# A nanobody against a bacterial MORN repeat protein

Our target is a bacterial MORN repeat variant, possibly one domain of a larger protein. The site spans several strands and their neighbouring loops, mixing hydrophobic, aromatic and charged side chains.

The target sequence: MGKTCAEVPTPKSTPVKPTELIDGVTIKYHADGQSIWSRGRIIDGEPDGYWEWYRKDGTLKRSGHFNRGESVGEWITYDRDGQPYKRSQKANAAPDTLHKK

The starting nanobody: ELQLVESGGGLVQAGGSLTVSCAASGDTFRILFMGWSRQAPGKERELVAEINRYGVTLYADTVKGRFTISRDNAKNTLYLQMNSLKPEDTAMYYCAALRIYSRGRSPWHWGQGTQVTVSG

A model of the two together, with the target as the first chain:
Amino acid sequence: MGKTCAEVPTPKSTPVKPTELIDGVTIKYHADGQSIWSRGRIIDGEPDGYWEWYRKDGTLKRSGHFNRGESVGEWITYDRDGQPYKRSQKANAAPDTLHKK
Amino acid sequence: ELQLVESGGGLVQAGGSLTVSCAASGDTFRILFMGWSRQAPGKERELVAEINRYGVTLYADTVKGRFTISRDNAKNTLYLQMNSLKPEDTAMYYCAALRIYSRGRSPWHWGQGTQVTVSG
Repeated sequence: MGKTCAEVPTPKSTPVKPTELIDGVTIKYHADGQSIWSRGRIIDGEPDGYWEWYRKDGTLKRSGHFNRGESVGEWITYDRDGQPYKRSQKANAAPDTLHKK
Repeated sequence: ELQLVESGGGLVQAGGSLTVSCAASGDTFRILFMGWSRQAPGKERELVAEINRYGVTLYADTVKGRFTISRDNAKNTLYLQMNSLKPEDTAMYYCAALRIYSRGRSPWHWGQGTQVTVSG
């Protein structure tokens, strides 16, 4: 068994959401590849700043902020009619700026 | 079909102000958010300001505090007020829209752009 390191993920056993990076914004799609699932920024492999999540019909499901992967600030959950109905505040405030150098 | 038309660009001195506008027409009901991207010579295009349909705004750090995005929903018009302009703000500014669904095409739409040049 000499060959072991080129094992790339195979499709079909785990849903893979297509991802695009456009104008510094990461866009992830639902499994159908057509409906936007989420969008936001990724810095050093972690979600950072403001993010939105969407249902397949395009209604906004949730919005919130990350600081280097940690949920911070105000998070808003929207009902299936797209109306805000719940707000929660994480212990740390949402970042108002980014990283330092 | 969604169409985005920018206007209001021009030449301005450093420290000055300028407002650019974007008129949206056509199939606007599937827009998740609108925003402004810019591309300076030799650089990648970047989204610098955005506003969703609930009025939540987001800015790139390089423009935060100086630029203000707003939208007039009755006129389907997006604005970017740019204050305290710097030479590094020189770029082609594009109105951008992200749509829910675009049959076999990218959901991103951009207008043709309006040039902003900051001298000084």

Every structure and binding outcome here is predicted, and none is measured. Residues are numbered sequentially along each chain, not by an antibody scheme, and belong to the binder unless marked as the target's. Each design mutates the best so far, which we call the template.

## Tyr54Leu/Ile100Leu/Tyr101Thr

In CDR2, Tyr54 rests on target Leu60 and Gly82. In CDR3, Ile100 meets target Gly58, and Tyr101 meets target Gln34. If the binder takes on these mutations, its engagement will likely be impaired. No reliable pose emerges, so the contacts offer no explanation.

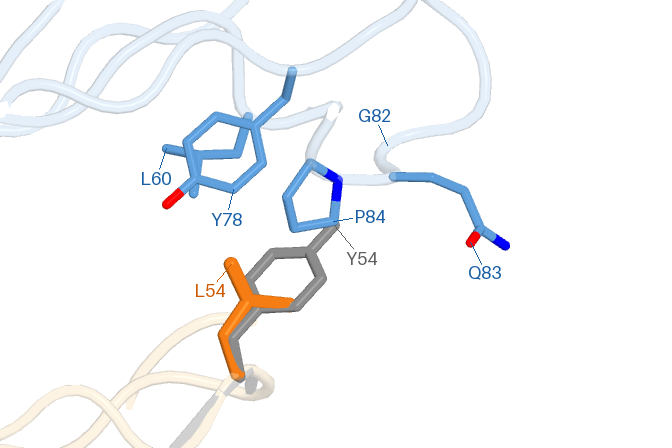
Tyr54Leu overlaid on the template's pose near target Leu60 and Gly82, with the old side chain gray, the new orange and target residues blue. Only one of the repeated predictions is pictured each time, with dashes for its possible hydrogen bonds; a bond that most other predictions lack is treated as absent in the text.

## Glu50Gln/Val56Tyr/Tyr101Leu

In CDR2, Glu50 forms a salt bridge with target Arg39 and Val56 touches target Tyr50, while CDR3's Tyr101 meets target Gln34. The computed call: worse. The binder cannot be placed confidently. Neutralizing Glu50 may contribute, but that change is not isolated.

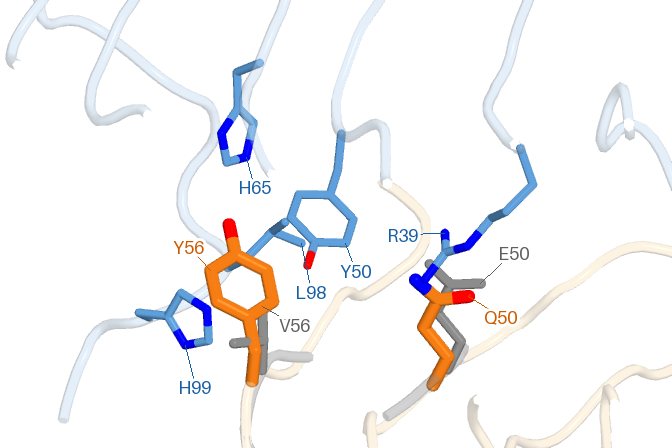
Val56Tyr and Glu50Gln beside target Arg39 and Tyr50.

## Ile100Gln

Ile100 touches only target Gly58. Once glutamine is introduced, the predicted interaction strengthens greatly, and this becomes the template. Gln100 nestles against target Ser35, Ile36, Lys56 and Gly58, hydrogen-bonding to the backbone of target Ile36, Arg55 and Lys56. Its amide probably satisfies exposed backbone groups in these loops, which a hydrocarbon cannot do.

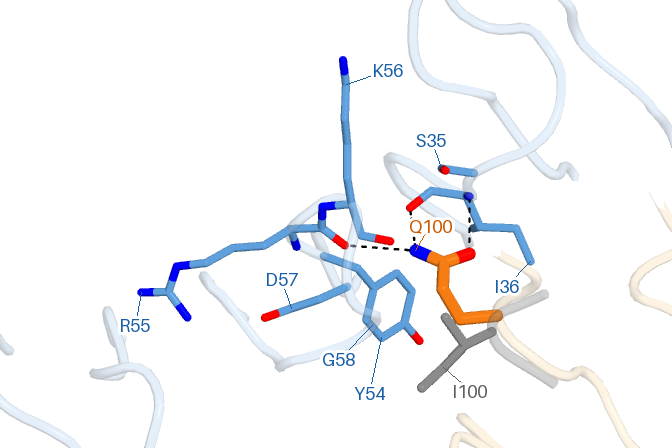
Ile100Gln among target Ile36, Arg55, Lys56 and Gly58.

## Leu58Arg/Ser106Ile/Trp108Phe

Leu58, in CDR2, lies against target Tyr50. In CDR3, Ser106 has no steady partner, and Trp108 covers target Ile22 and Ile27. The predicted outcome is a large loss of affinity. With no dependable pose, this design alone cannot tell us which mutation matters.

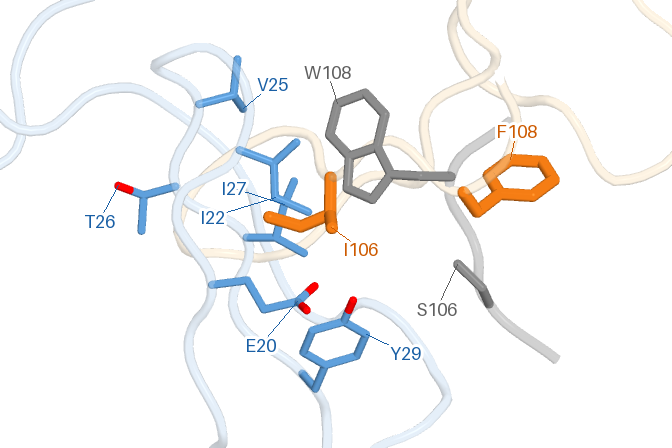
Trp108Phe and Ser106Ile overlaid on the template's pose near target Ile22, Val25 and Ile27.

## Leu58Arg/Gln100Val/Pro107Glu

Leu58 touches target Tyr50, Gln100 bonds to the target's loops, and CDR3's Pro107 sits on target Tyr29 and Ile36. By the model's reckoning, this variant binds more weakly than the template. The pose shifts, though Arg58 still reaches target Tyr50. Val100 loses the hydrogen bonds and Glu107 finds no stable contact, and either could be costly.

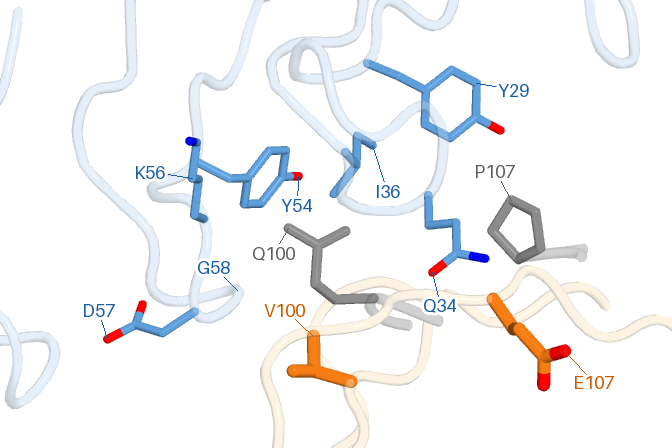
Gln100Val and Pro107Glu with target Tyr29, Ile36 and Gly58.

## Arg30His/Arg53Gln/Pro107Phe

Arg30 in CDR1 and Arg53 in CDR2 bond to the backbone of target Asp57 and Gly58, respectively, while Pro107 contacts target Tyr29 and Ile36. With these mutations, engagement will likely be severely impaired. No trustworthy pose results, perhaps because shorter side chains miss the backbone or CDR3 loses proline's rigidity.

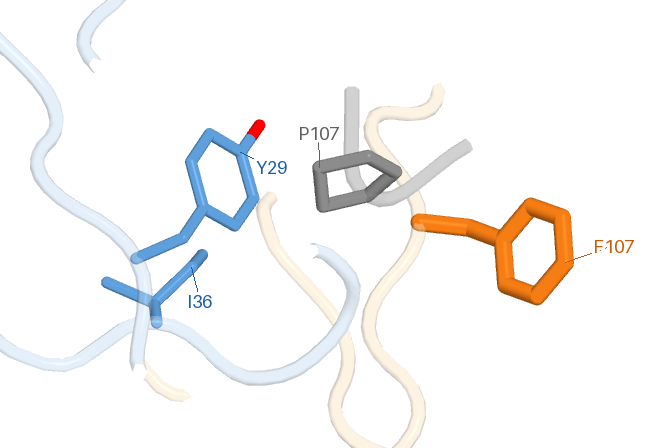
Pro107Phe overlaid on the template's pose beside target Tyr29 and Ile36.

## Phe33Trp/Tyr101Phe/Gly104Leu

Phe33, in CDR1, leans on target Arg39. In CDR3, Tyr101 grazes target Gln34 and Ser35, and Gly104's backbone bonds to target Gln34. The computed call: about the same, so the template stays.

Trp33 adds hydrogen bonds to target Glu52 and Tyr54, and Phe101 meets target Lys56 and Asp57. However, Leu104 disengages, Gln100 loses its bond to target Arg55, and some framework contacts with target Asp23 disappear. Gains and losses plausibly cancel.

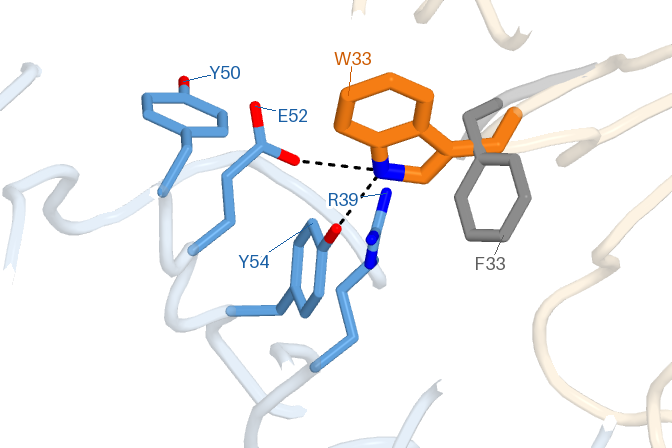
Phe33Trp with target Arg39, Tyr50, Glu52 and Tyr54.

## Tyr54Lys

The binder's Tyr54 lies against target Leu60 and Gly82. Once lysine is introduced, the modelled interaction weakens sharply. Lys54 bonds to the backbone of target Gly82 but loses the packing, and framework Leu47 loses its backbone bond to target Asp23. A flexible, charged chain seems a poor substitute for a ring on this surface.

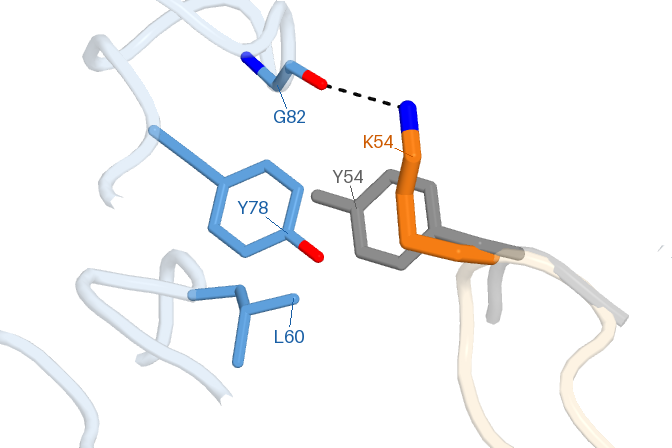
Tyr54Lys near target Leu60, Tyr78 and Gly82.

## Arg30Tyr/Tyr101Met/Trp108Leu

Arg30 holds target Asp57, Tyr101 brushes target Gln34 and Ser35, and Trp108 covers target Ile22 and Ile27. The prediction is a large loss of affinity. The binder's placement is uncertain, leaving the cause unresolved.

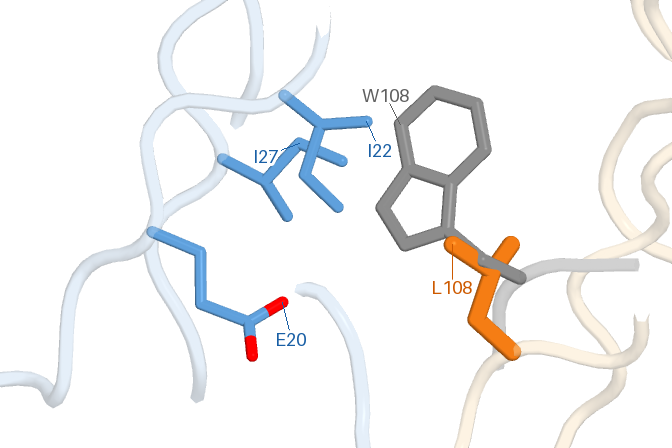
Trp108Leu beside target Glu20, Ile22 and Ile27.

## Leu58Arg/Arg99Leu/Gln100Ile

Leu58 meets target Tyr50, CDR3's Arg99 skims target Ile36, and Gln100 bonds to the target's backbone. The model rates this variant a much weaker binder than the template. Arg58 gains a salt bridge with target Asp96 and Leu99 remains peripheral, but Ile100 keeps only target Gly58. Losing the amide's hydrogen bonds is the likeliest cost.

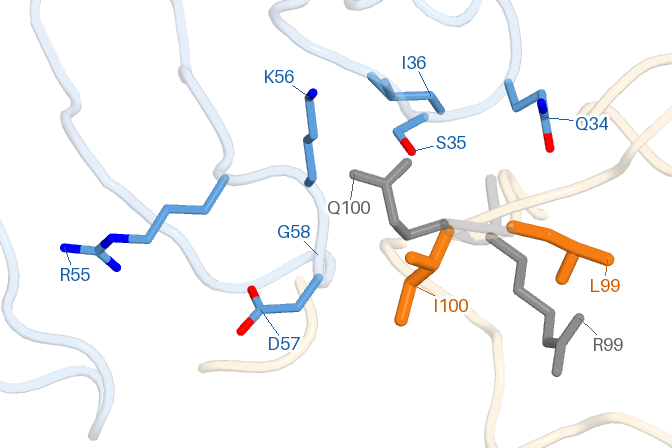
Gln100Ile and Arg99Leu near target Ile36, Lys56 and Gly58.

## Asn52Tyr

Asn52, in CDR2, hydrogen-bonds to target Glu52. If the binder takes on tyrosine here, engagement will likely be greatly impaired. Tyr52 contacts target Arg39, Tyr50 and Glu52, but the pose shifts and Leu47 loses its backbone bond to target Asp23. The ring may be too bulky for the original fit.

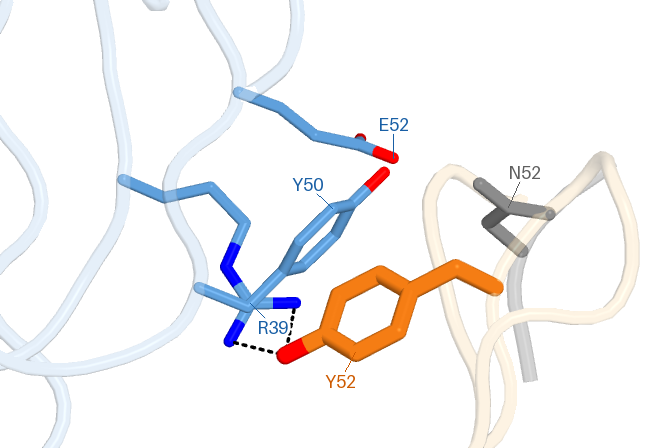
Asn52Tyr against target Arg39, Tyr50 and Glu52.

## Leu58Arg/Arg103Val/Trp108Phe

Leu58 touches target Tyr50, CDR3's Arg103 grazes target Gln34, and Trp108 covers target Ile22 and Ile27. The computed call: better, and all three mutations enter the template.

Arg58 keeps target Tyr50, Val103 has no steady partner, and Phe108 reaches target Val25 as well as both isoleucines. The smaller ring may fit this hydrophobic patch more snugly, though no mutation earns the credit alone.

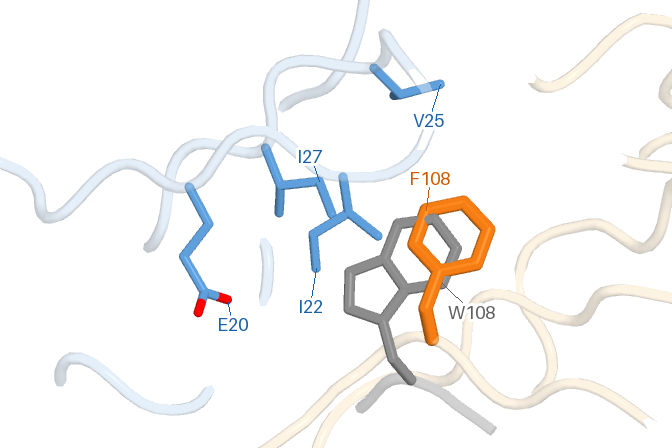
Trp108Phe with target Ile22, Val25 and Ile27.

## Ser106Ile

Ser106 makes no lasting target contact. Once isoleucine is introduced, the predicted interaction weakens drastically. No convincing pose remains, possibly because a branched, hydrophobic residue disturbs CDR3's shape. This mutation may also explain the earlier Leu58Arg/Ser106Ile/Trp108Phe result.

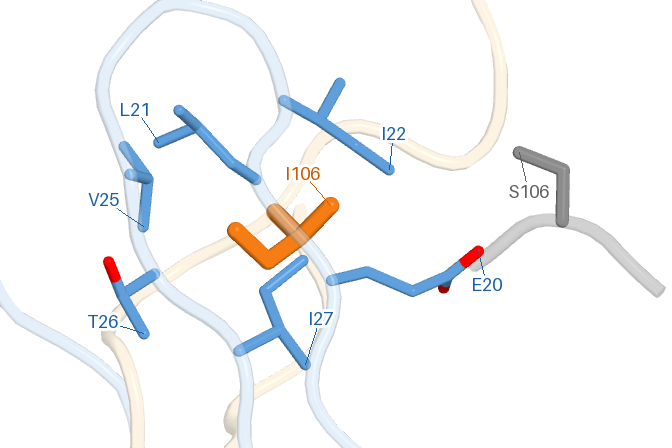
Ser106Ile overlaid on the template's pose near target Glu20, Ile22 and Ile27.

## Asn52Gln/Gln100Ile/Val103Asp

Asn52 bonds to target Glu52, Gln100 bonds to the target's loops, and Val103 has no regular contact. The predicted outcome is a steep loss of affinity. The binder adopts a different pose, with Gln52 on target Ile36, Ile100 on target Ile22 and Val25, and Asp103 just reaching target Arg41. Losing the original polar anchors probably permits this rearrangement.

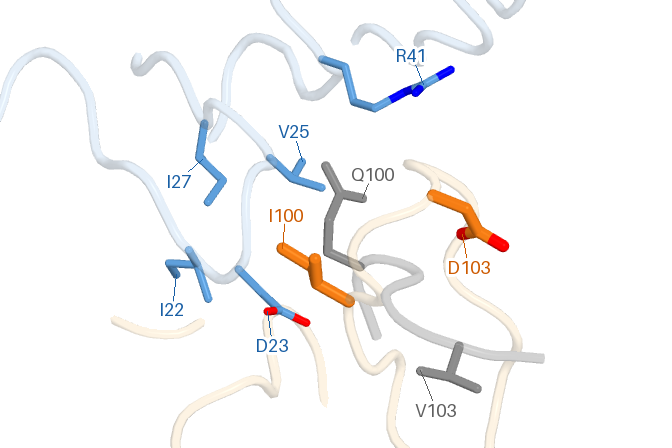
Gln100Ile and Val103Asp near target Ile22, Val25 and Arg41, with the old binder overlaid on the new pose.

## Phe29Ser/Met34Ile/Val103Ser

Phe29 and Met34 in CDR1, like Val103, have no steady target contact. By the model's reckoning, this variant binds more strongly, and it becomes the template. The new residues make no steady contact either, so the interface does not explain the gain.

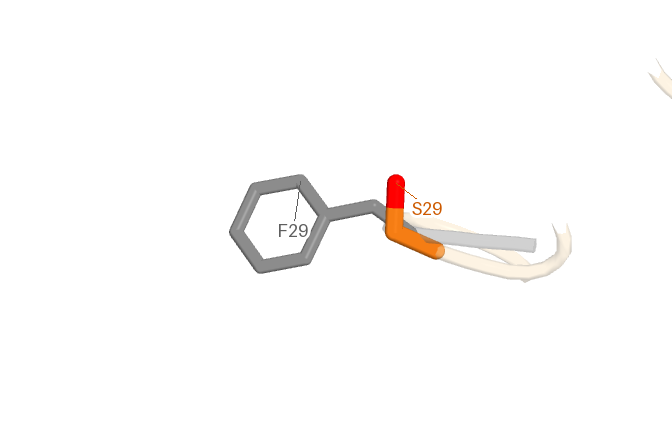
Phe29Ser, with no target residue close enough to draw.

## Gln100Leu/Tyr101Phe/Ser106Phe

Gln100 bonds to the backbone of target Ile36 and Arg55, Tyr101 now bonds to that of target Lys56, and Ser106 brushes target Ile22. With these mutations, engagement will likely be badly impaired. Leu100 and Phe101 only skim the target, Phe106 finds no partner, and Pro107 leaves target Ile36. The lost hydrogen bonds probably contribute, as may bulk at position 106.

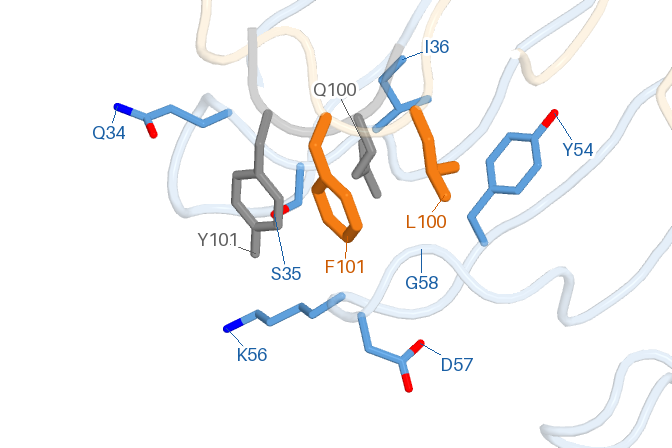
Gln100Leu and Tyr101Phe near target Ser35, Ile36 and Lys56.

## Leu98Gly

The binder's Leu98, in CDR3, rests on target Ile36. The computed call: worse. Gly98 loses that contact, the pose shifts, and Glu50 approaches the like-charged target Glu52. Packing around target Ile22 and Val25 also thins, suggesting that leucine helps seat the whole loop.

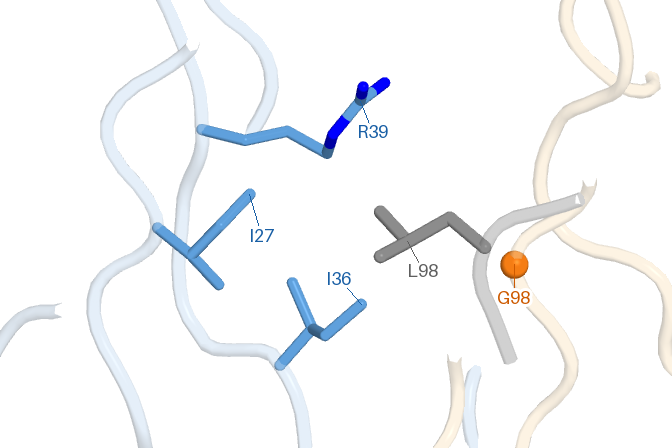
Leu98Gly with target Ile27, Ile36 and Arg39.

## Phe29Ser/Met34Ile/Leu58Arg/Ile100Gln/Arg103Ser/Trp108Phe

These mutations make up the best design overall. Its interface is confidently modelled, and it is predicted to bind far better than the starting nanobody.

Its sequence: ELQLVESGGGLVQAGGSLTVSCAASGDTSRILFIGWSRQAPGKERELVAEINRYGVTRYADTVKGRFTISRDNAKNTLYLQMNSLKPEDTAMYYCAALRQYSSGRSPFHWGQGTQVTVSG

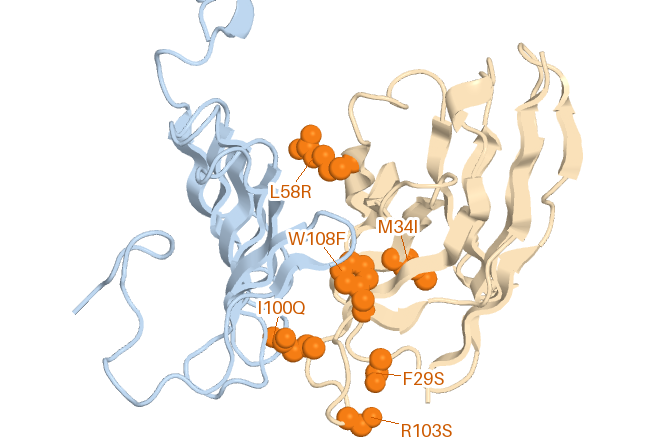
The final complex, with the target pale blue, the binder pale orange and side chains that differ from the start as orange spheres.

## What this target wants

Most clearly, the predictions favor glutamine at position 100, where it hydrogen-bonds to the target's loop backbone. They also favor hydrophobic cover for target Ile22, Val25, Ile27 and Ile36, supplied by Leu32, Leu98, Pro107 and Phe108.

In CDR2, they favor aromatic Tyr54 and compact, polar Asn52, with Glu50 paired to target Arg39. The framework shares the modelled interface, as Ser37, Arg45, Leu47 and Trp110 surround target Asp23.

The predictions argue against aliphatic residues at binder position 100, tyrosine at 52, lysine at 54, glycine at 98 and bulky hydrophobes at 106. They also caution against trading established contacts for new ones, since a fresh hydrogen bond or salt bridge can accompany much weaker predicted binding.